Scientist: The target is a PorT family protein from Aequorivita: MKRIIIIIALSFLTANLFGQNTTTEYGLKTGINYSKYTPNIEFNGIEVVDFNGKFGFFVGGFVNFDFSDILKLQPELLFALQGTNTSQEIELRFSPDQEPVVGELKSRVTESTISLPIMLQIYPTEKFYIEIGPQFGYIVNRKEKVTDDPFTEFGSPFGVSEDCPNCDKFDLGASLGIGYNFTSLIGISTRYYAGLIERNNTIKSSVINLGINYKL

The starting binder is: DRKKILPLIRAITERMPKGKLPNEILMPGFTLKAIIVNKDDDESVTFIVEYEGEDIYVTFRLPKSKRKQ

Predicted complex (target, then binder):
Amino acid sequence: MKRIIIIIALSFLTANLFGQNTTTEYGLKTGINYSKYTPNIEFNGIEVVDFNGKFGFFVGGFVNFDFSDILKLQPELLFALQGTNTSQEIELRFSPDQEPVVGELKSRVTESTISLPIMLQIYPTEKFYIEIGPQFGYIVNRKEKVTDDPFTEFGSPFGVSEDCPNCDKFDLGASLGIGYNFTSLIGISTRYYAGLIERNNTIKSSVINLGINYKL
Amino acid sequence: DRKKILPLIRAITERMPKGKLPNEILMPGFTLKAIIVNKDDDESVTFIVEYEGEDIYVTFRLPKSKRKQ
Repeated sequence: MKRIIIIIALSFLTANLFGQNTTTEYGLKTGINYSKYTPNIEFNGIEVVDFNGKFGFFVGGFVNFDFSDILKLQPELLFALQGTNTSQEIELRFSPDQEPVVGELKSRVTESTISLPIMLQIYPTEKFYIEIGPQFGYIVNRKEKVTDDPFTEFGSPFGVSEDCPNCDKFDLGASLGIGYNFTSLIGISTRYYAGLIERNNTIKSSVINLGINYKL
Repeated sequence: DRKKILPLIRAITERMPKGKLPNEILMPGFTLKAIIVNKDDDESVTFIVEYEGEDIYVTFRLPKSKRKQ
């Protein structure tokens, strides 16, 4: 008796949560991104680290809640590789009279991220939409690989790769985009993500996405 | 001792936005002694870091492509 009552109650609760108020569609989304950190690092107005764009990709799924012909809500769960390229011009001396060793230190930062964009979609036409929403992120792993090291003559190994266990893992920002559905099943979209919280003391992520969505 | 150059550069870079004062310990055995800012034609900032009684001069400059010529 108790197991049957529990099953009935759980079934009733589940049916009310998912089927009561919306038409629901599910889909997959994938594409490429182009990302960097912002702003460049400065000290007393002197730019000392340049952040440059880096190509990556994303893949994931979405649920589309169809409230009307004009308004839809689309939470997404995405995995992405993104980050930045960096460049620094550095001079080293070991005494004031020594001729400096000069070089450009370059690295690539790759973040493995899981994100939860929650997009409000506005359809001015049947196929074209504008979307805006918050995006929550979790950085599963951050890896920095040195791609150019001018100081190898001092015993610095080329291609040093570092994980960052103490790096900030939460990301929060906003996304704004547009999309076009060619059919009821297939569309494209472009989206800009702007990080709104500072990570690792000063940086925010900036990401451009170009993707294909497919409804199941 | 020279294997620590890349970590030193990164430790300095991480602290730049915070505007840390001289004498702050950047990493074990390293002490920031002074910061020299050059705003002239060839803008740069130099961090003078002490390690085991020796000074290391780390200068950050604008990339060549962005320098005024």

Colleague: All structures and binding outcomes here are computed from modelled interfaces, not measured.

Scientist: In the binder, Lys18 rests on target Asn201, Ile35 on target Phe43, and Arg67 forms a salt bridge with target Glu89. How does K18E/I35M/R67Y stack up against the start?

Colleague: Behind it in predicted binding. Met35 still meets Phe43, but Glu18 only grazes Asn201 and Tyr67 has no lasting contact. Losing the salt bridge may contribute.

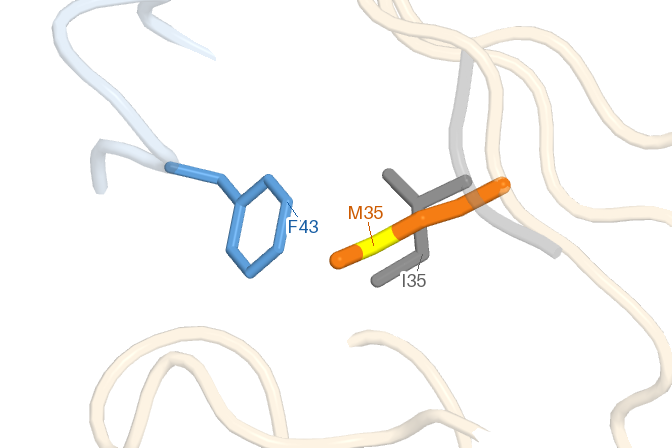
I35M beside target Phe43, with the old side chain gray, the new one orange and target residues blue. Here and below, any dashes link polar atoms that lie close in one sampled model; the discussion ignores those that don't recur across predictions.

Scientist: Helix residue Lys3 brushes target Phe154 and Gly155, Arg10 pairs with target Glu144, and Lys20 and Leu26 lack steady contacts. Does K3E/R10K/K20E/L26I at least match the start?

Colleague: Yes, it is predicted to surpass it, and becomes the current lead. Glu3 makes a backbone hydrogen bond with target Phe154, and Lys10 pairs with target Glu162 instead. Binder Lys66 also gains a hydrogen bond to target Asn52. These may help, but no edit can be credited alone.

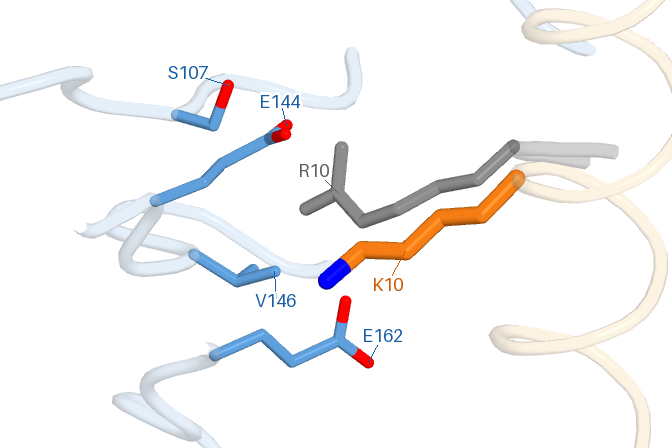
R10K with target Ser107, Glu144, Val146 and Glu162.

Scientist: What does E3Q/L21I/V45F/P63E do? Glu3 has that backbone bond, Leu21 and Val45 touch target Phe43, and Pro63 lies against target Ser87, Gln88 and Glu104.

Colleague: Predicted binding suffers greatly, and no reliable pose emerges. Phe45 might crowd the site, or Glu63 repel nearby acids, but that is conjecture.

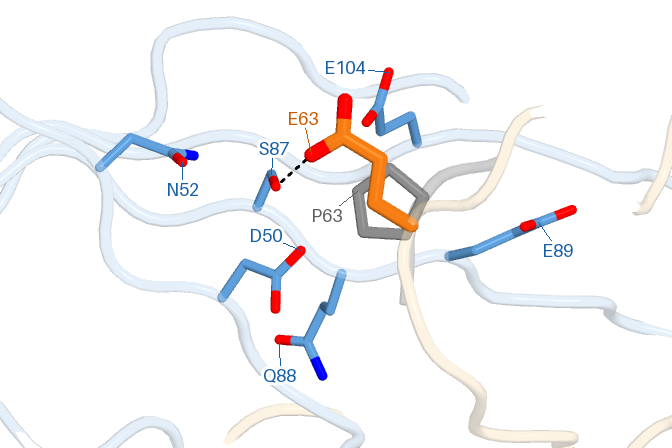
P63E with target Asp50, Ser87, Gln88, Glu89 and Glu104.

Scientist: How does I12L/I35V compare with the current lead? Ile12 has no steady contact, and Ile35 touches target Phe43.

Colleague: Roughly level, by prediction. Leu12 stays uninvolved and the smaller Val35 still reaches Phe43, which probably suffices. Binder Thr13 loses its hydrogen bond to target Gln88 without evident cost.

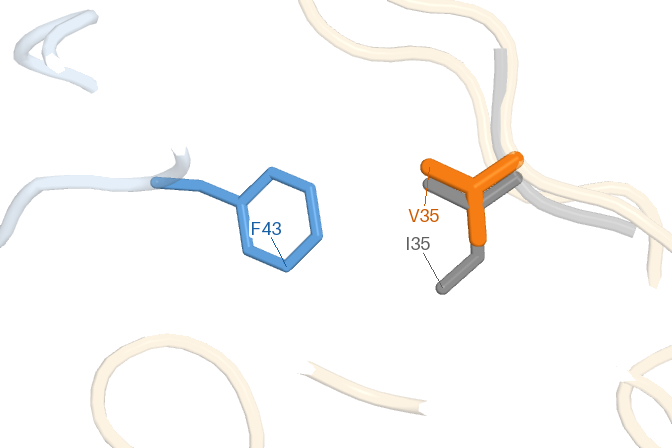
I35V beside target Phe43.

Scientist: Does N38Q/E43Q/V45I/L62K hold up? Asn38 grazes target Ile46, Glu43 leans on it, Val45 meets it and target Phe43, and Leu62 covers target Glu47, Val48 and Asp50.

Colleague: No, it is predicted to fall short. Gln38 and Gln43 behave much as before, but Ile45 loses Ile46 and Lys62 only skims target Glu47 and Glu89. Despite the acids there, leucine's packing may be worth more than a positive charge.

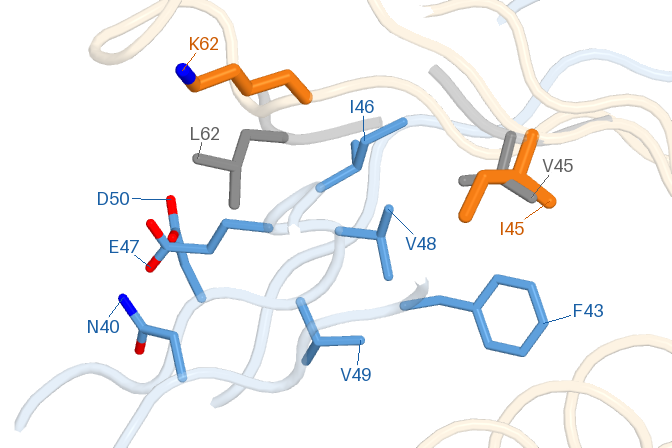
L62K/V45I with target Phe43, Ile46, Glu47, Val48 and Asp50.

Scientist: What is the effect of I35V/S44G/S65H? Ile35 meets target Phe43, Ser44 grazes target Ile46, and Ser65 has no steady partner.

Colleague: Neutral: predicted binding is about unaltered. Val35 again keeps Phe43, while Gly44 and His65 make only glancing contacts, suggesting peripheral positions. The current lead stands.

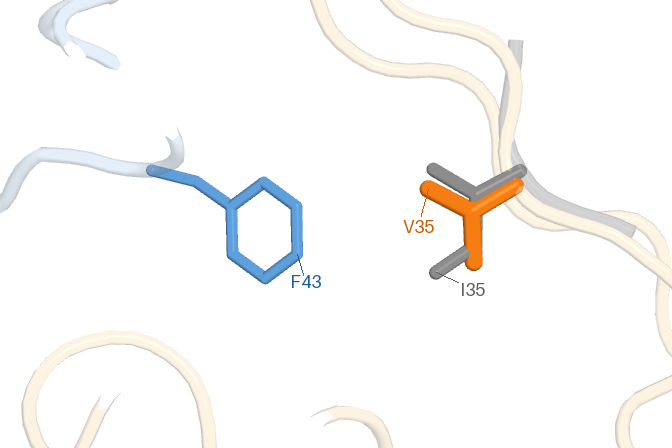
I35V against target Phe43.

Scientist: Helix residue Met16 nestles among target Ile41, Phe43 and Val48, with Asn38 and Glu43 by target Ile46. Where does M16F/N38I/E43M land?

Colleague: Behind the current lead in predicted binding. The new residues keep the same partners, but binder Lys10 loses its salt bridge, and binder Lys39 and Val45 leave Ile46. A rigid ring may fit less well than flexible methionine.

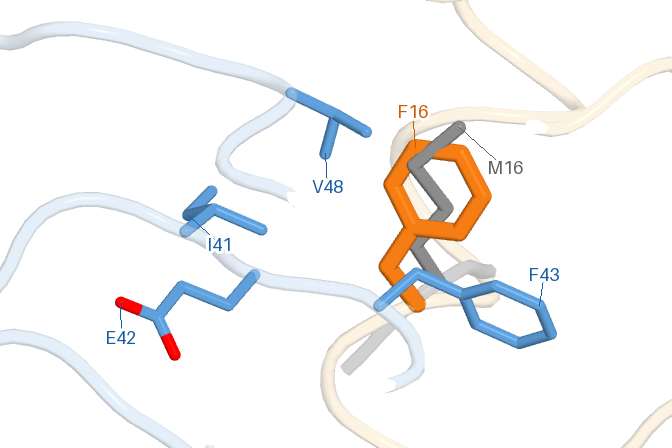
M16F with target Ile41, Glu42, Phe43 and Val48.

Scientist: Does I5F/E43R/F60W/K66Q match the current lead? On the target, Ile5 touches Leu92 and Phe94, Glu43 touches Ile46, Phe60 touches Val48, Gln88 and Ile90, and Lys66 bonds with Asp50 and Asn52.

Colleague: No, it is predicted to fall far short. Phe5 trades Phe94 for target Phe151, Arg43 stays on Ile46, and Trp60 hydrogen-bonds to Gln88. Gln66 loses both of lysine's bonds. That loss and the bulkier rings are plausible causes.

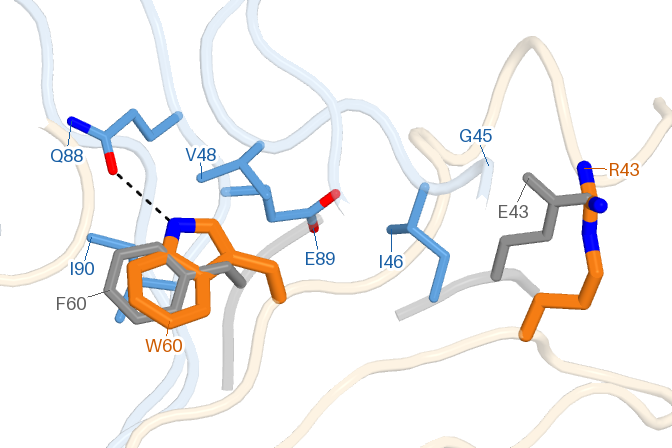
F60W/E43R with target Ile46, Val48, Gln88 and Ile90.

Scientist: What about E3R/L62F? Glu3 bonds to target Phe154's backbone, and Leu62 spans target Glu47, Val48 and Asp50.

Colleague: Unfavourable for predicted binding. Arg3 loses the bond and rests on target Gly155, while Phe62 keeps only Glu47. As with lysine, the replacement covers less, hinting that leucine's shape suits this spot.

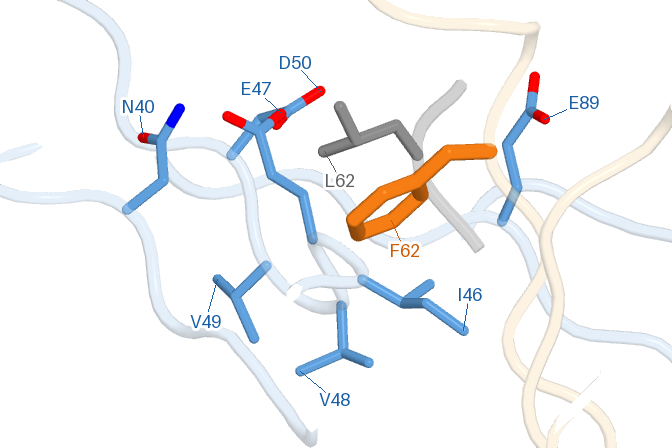
L62F with target Glu47, Val48 and Asp50.

Scientist: Helix residue Pro17 touches target Ile41 and Thr202, while Arg15 and Asn23 have no steady contacts. How does R15Y/P17A/N23P stack up?

Colleague: Ahead in predicted binding, so it becomes the current lead. Ala17 keeps only Ile41, and Tyr15 and Pro23 stay off the target, so contacts don't explain the gain. Removing a helix proline and adding a loop proline might steady the fold.

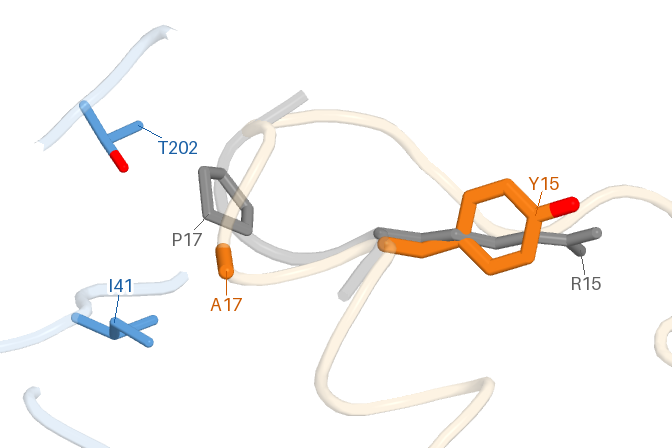
P17A/R15Y with target Ile41 and Thr202.

Scientist: Is I9K/E20G/E43Y at least as good? Helix residue Ile9 sits against target Ile90 and Phe151, Glu20 brushes target Phe43, and Glu43 touches target Ile46.

Colleague: No, predicted binding is far weaker. Lys9 bonds with target Gln88 and Glu144 but leaves both hydrophobic partners, while Gly20 and Tyr43 make only faint contact. The polar bonds probably cannot repay the lost packing and the cost of burying a charge.

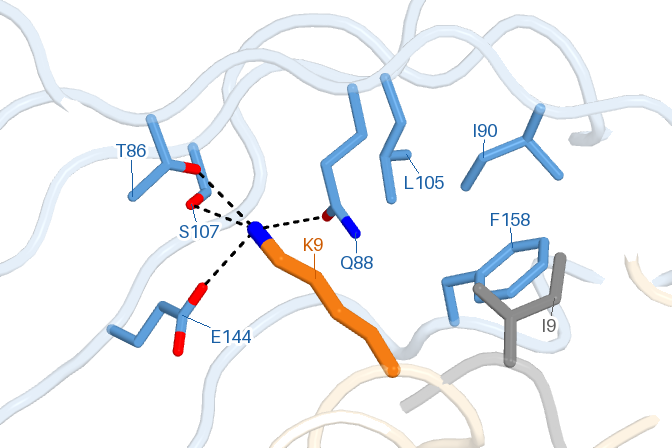
I9K with target Gln88, Ile90, Leu105, Glu144 and Phe158.

Scientist: What does L32F/E43L do? Strand residue Leu32 has no steady contact, and loop residue Glu43 rests on target Ile46.

Colleague: Predicted binding improves, making this the current lead. Phe32 stays off the target and Leu43 hardly reaches Ile46, so the contacts offer no explanation. Removing a charge beside a hydrophobic residue is not enough by itself to account for it, since earlier mutants with a neutral residue there fared worse, albeit with other edits.

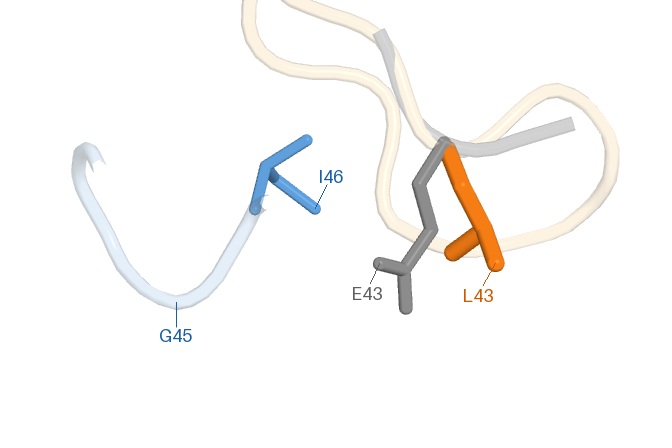
E43L with target Gly45 and Ile46.

Scientist: How does D55S/P63K compare? Asp55 skims target Arg93 and Phe94, and Pro63 contacts target Ser87, Gln88 and Glu104.

Colleague: It is predicted to trail. Ser55 remains marginal. Lys63 forms salt bridges with target Asp50 and Glu104, but binder Arg61 loses target Glu89 and binder Leu21 loses target Phe43. The new pairs may come at the expense of fit elsewhere.

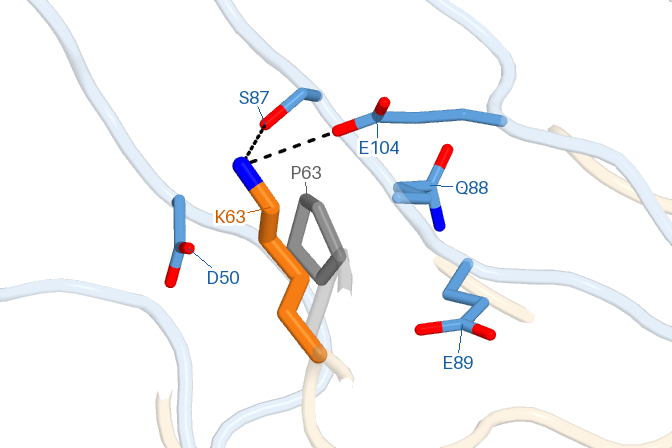
P63K with target Asp50, Ser87, Gln88, Glu89 and Glu104.

Scientist: Does M16Q/K39I/I56N clear the bar? On the target, Met16 touches Phe43 and Val48, Lys39 hydrogen-bonds to Asn44's backbone, and Ile56 touches Phe94.

Colleague: No, it falls far short in the predictions, with no trustworthy pose. Putting polar groups at hydrophobic contacts is a likely cause, and isoleucine cannot make lysine's side-chain hydrogen bonds.

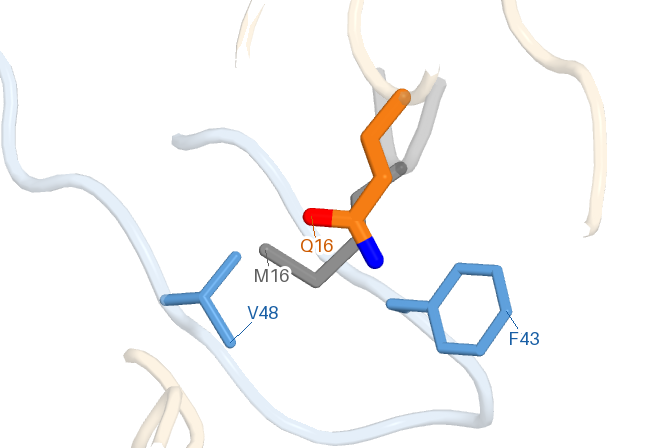
M16Q laid onto the earlier design's pose, with target Phe43 and Val48.

Scientist: And L43W/P63L? Leu43 grazes target Ile46, and Pro63 lies on target Ser87, Gln88 and Glu104.

Colleague: Predicted binding is essentially unchanged. Trp43 stays marginal, while Leu63 keeps Ser87 and Glu104 and adds target Asp50 and Glu89. That may offset binder Arg61's lost salt bridge with Glu89.

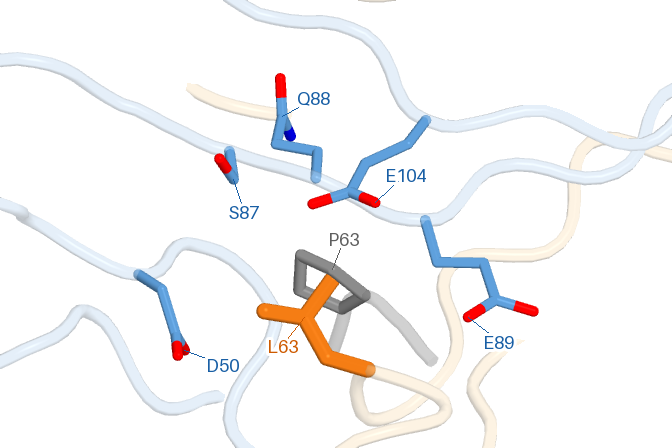
P63L with target Asp50, Ser87, Gln88, Glu89 and Glu104.

Scientist: Met16, Leu21 and Val45 all meet target Phe43, and Arg67 pairs with target Glu89. Where does M16E/L21I/V45A/R67K stand?

Colleague: Far behind in predicted binding. Glu16 lies against Phe43 and target Val48, Ala45 scarcely reaches, and Ile21 and Lys67 lose their partners. A charge inside a thinned hydrophobic cluster is probably costly.

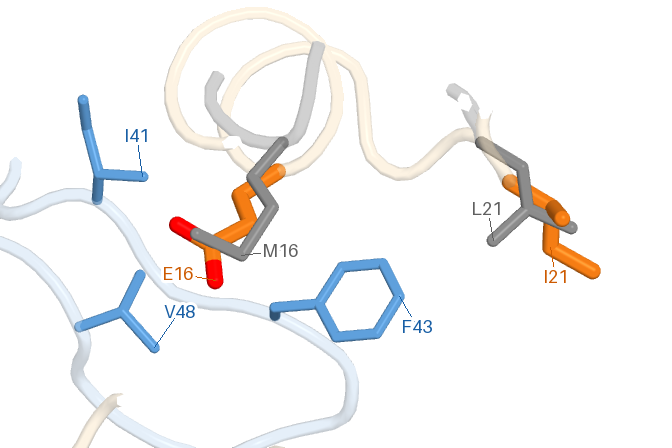
M16E/L21I with target Ile41, Phe43 and Val48.

Scientist: Does R2H/V37I/K64R keep pace? Arg2 has no steady contact, Val37 touches target Asn44, and Lys64 brushes target Glu89.

Colleague: Yes, it is predicted to match the current lead, without replacing it. His2 gains target Phe154, apparently to little effect, and the other edits preserve their chemistry and contacts.

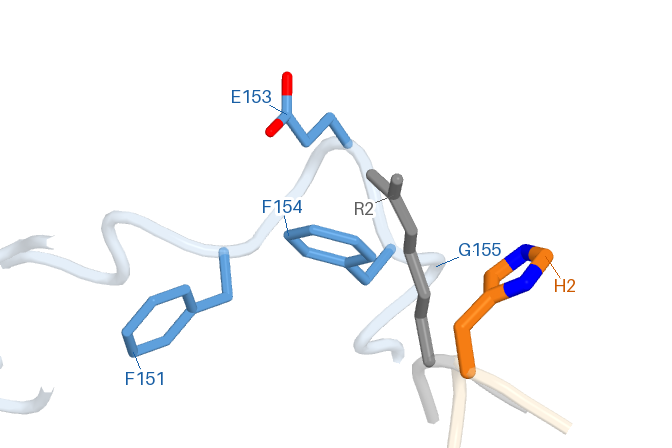
R2H with target Phe151, Glu153, Phe154 and Gly155.

Scientist: What is the effect of Y15A/L43E? Tyr15 has no steady contact, and Leu43 grazes target Ile46.

Colleague: Predicted binding suffers. Ala15 stays off the target and Glu43 settles back on Ile46, while binder Arg61 loses its salt bridge with target Glu89. Both edits remove residues from earlier gains, so either could matter, perhaps indirectly.

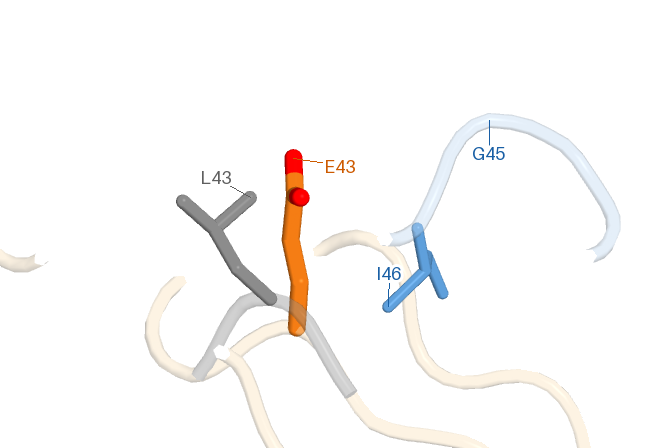
L43E with target Gly45 and Ile46.

Scientist: Which design is best overall?

Colleague: The one combining K3E/R10K/K20E/L26I, R15Y/P17A/N23P and L32F/E43L. It is predicted to bind far better than the start, with a confidently modelled interface: DREKILPLIKAITEYMAKGELPPEIIMPGFTFKAIIVNKDDDLSVTFIVEYEGEDIYVTFRLPKSKRKQ

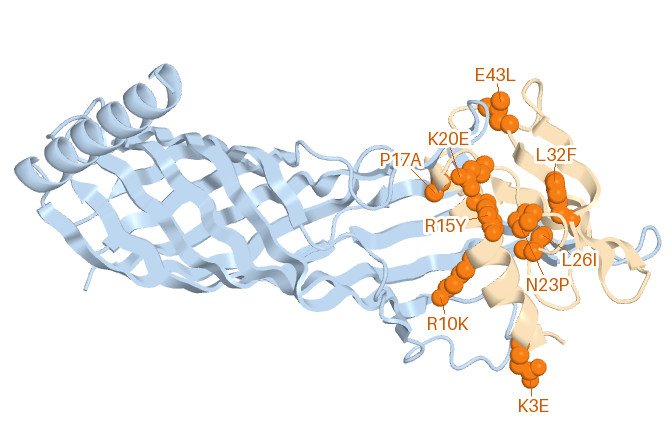
The final complex, with the target pale blue, the binder pale orange and side chains that differ from the start as orange spheres.

Scientist: What does this target want from a binder?

Colleague: The predictions favor a binder strand whose Tyr57, Thr59 and Arg61 pair backbones with target Arg93, Glu91 and Glu89, flanked by well-fitted hydrophobic side chains. Binder Met16, Leu21, Ile35 and Val45 surround target Phe43, with valine tolerated at 35. Binder Ile9 and Phe60 cover target Ile90, while Leu6, Ile56 and Val58 meet target Leu105, Phe94 and Leu92 respectively.

Around that core, they favor positive side chains facing target acids: Lys10 to Glu162, Arg61 and Arg67 to Glu89, and Lys66 to Asp50. In the adjoining binder loop, they favor leucine at 62 and proline or leucine at 63.

They disfavor polar or charged residues at binder positions 9, 16 and 56, larger rings at 16, 45, 60 and 62, and giving up packing for new salt bridges. Because the edits came in groups, each of these preferences remains an inference.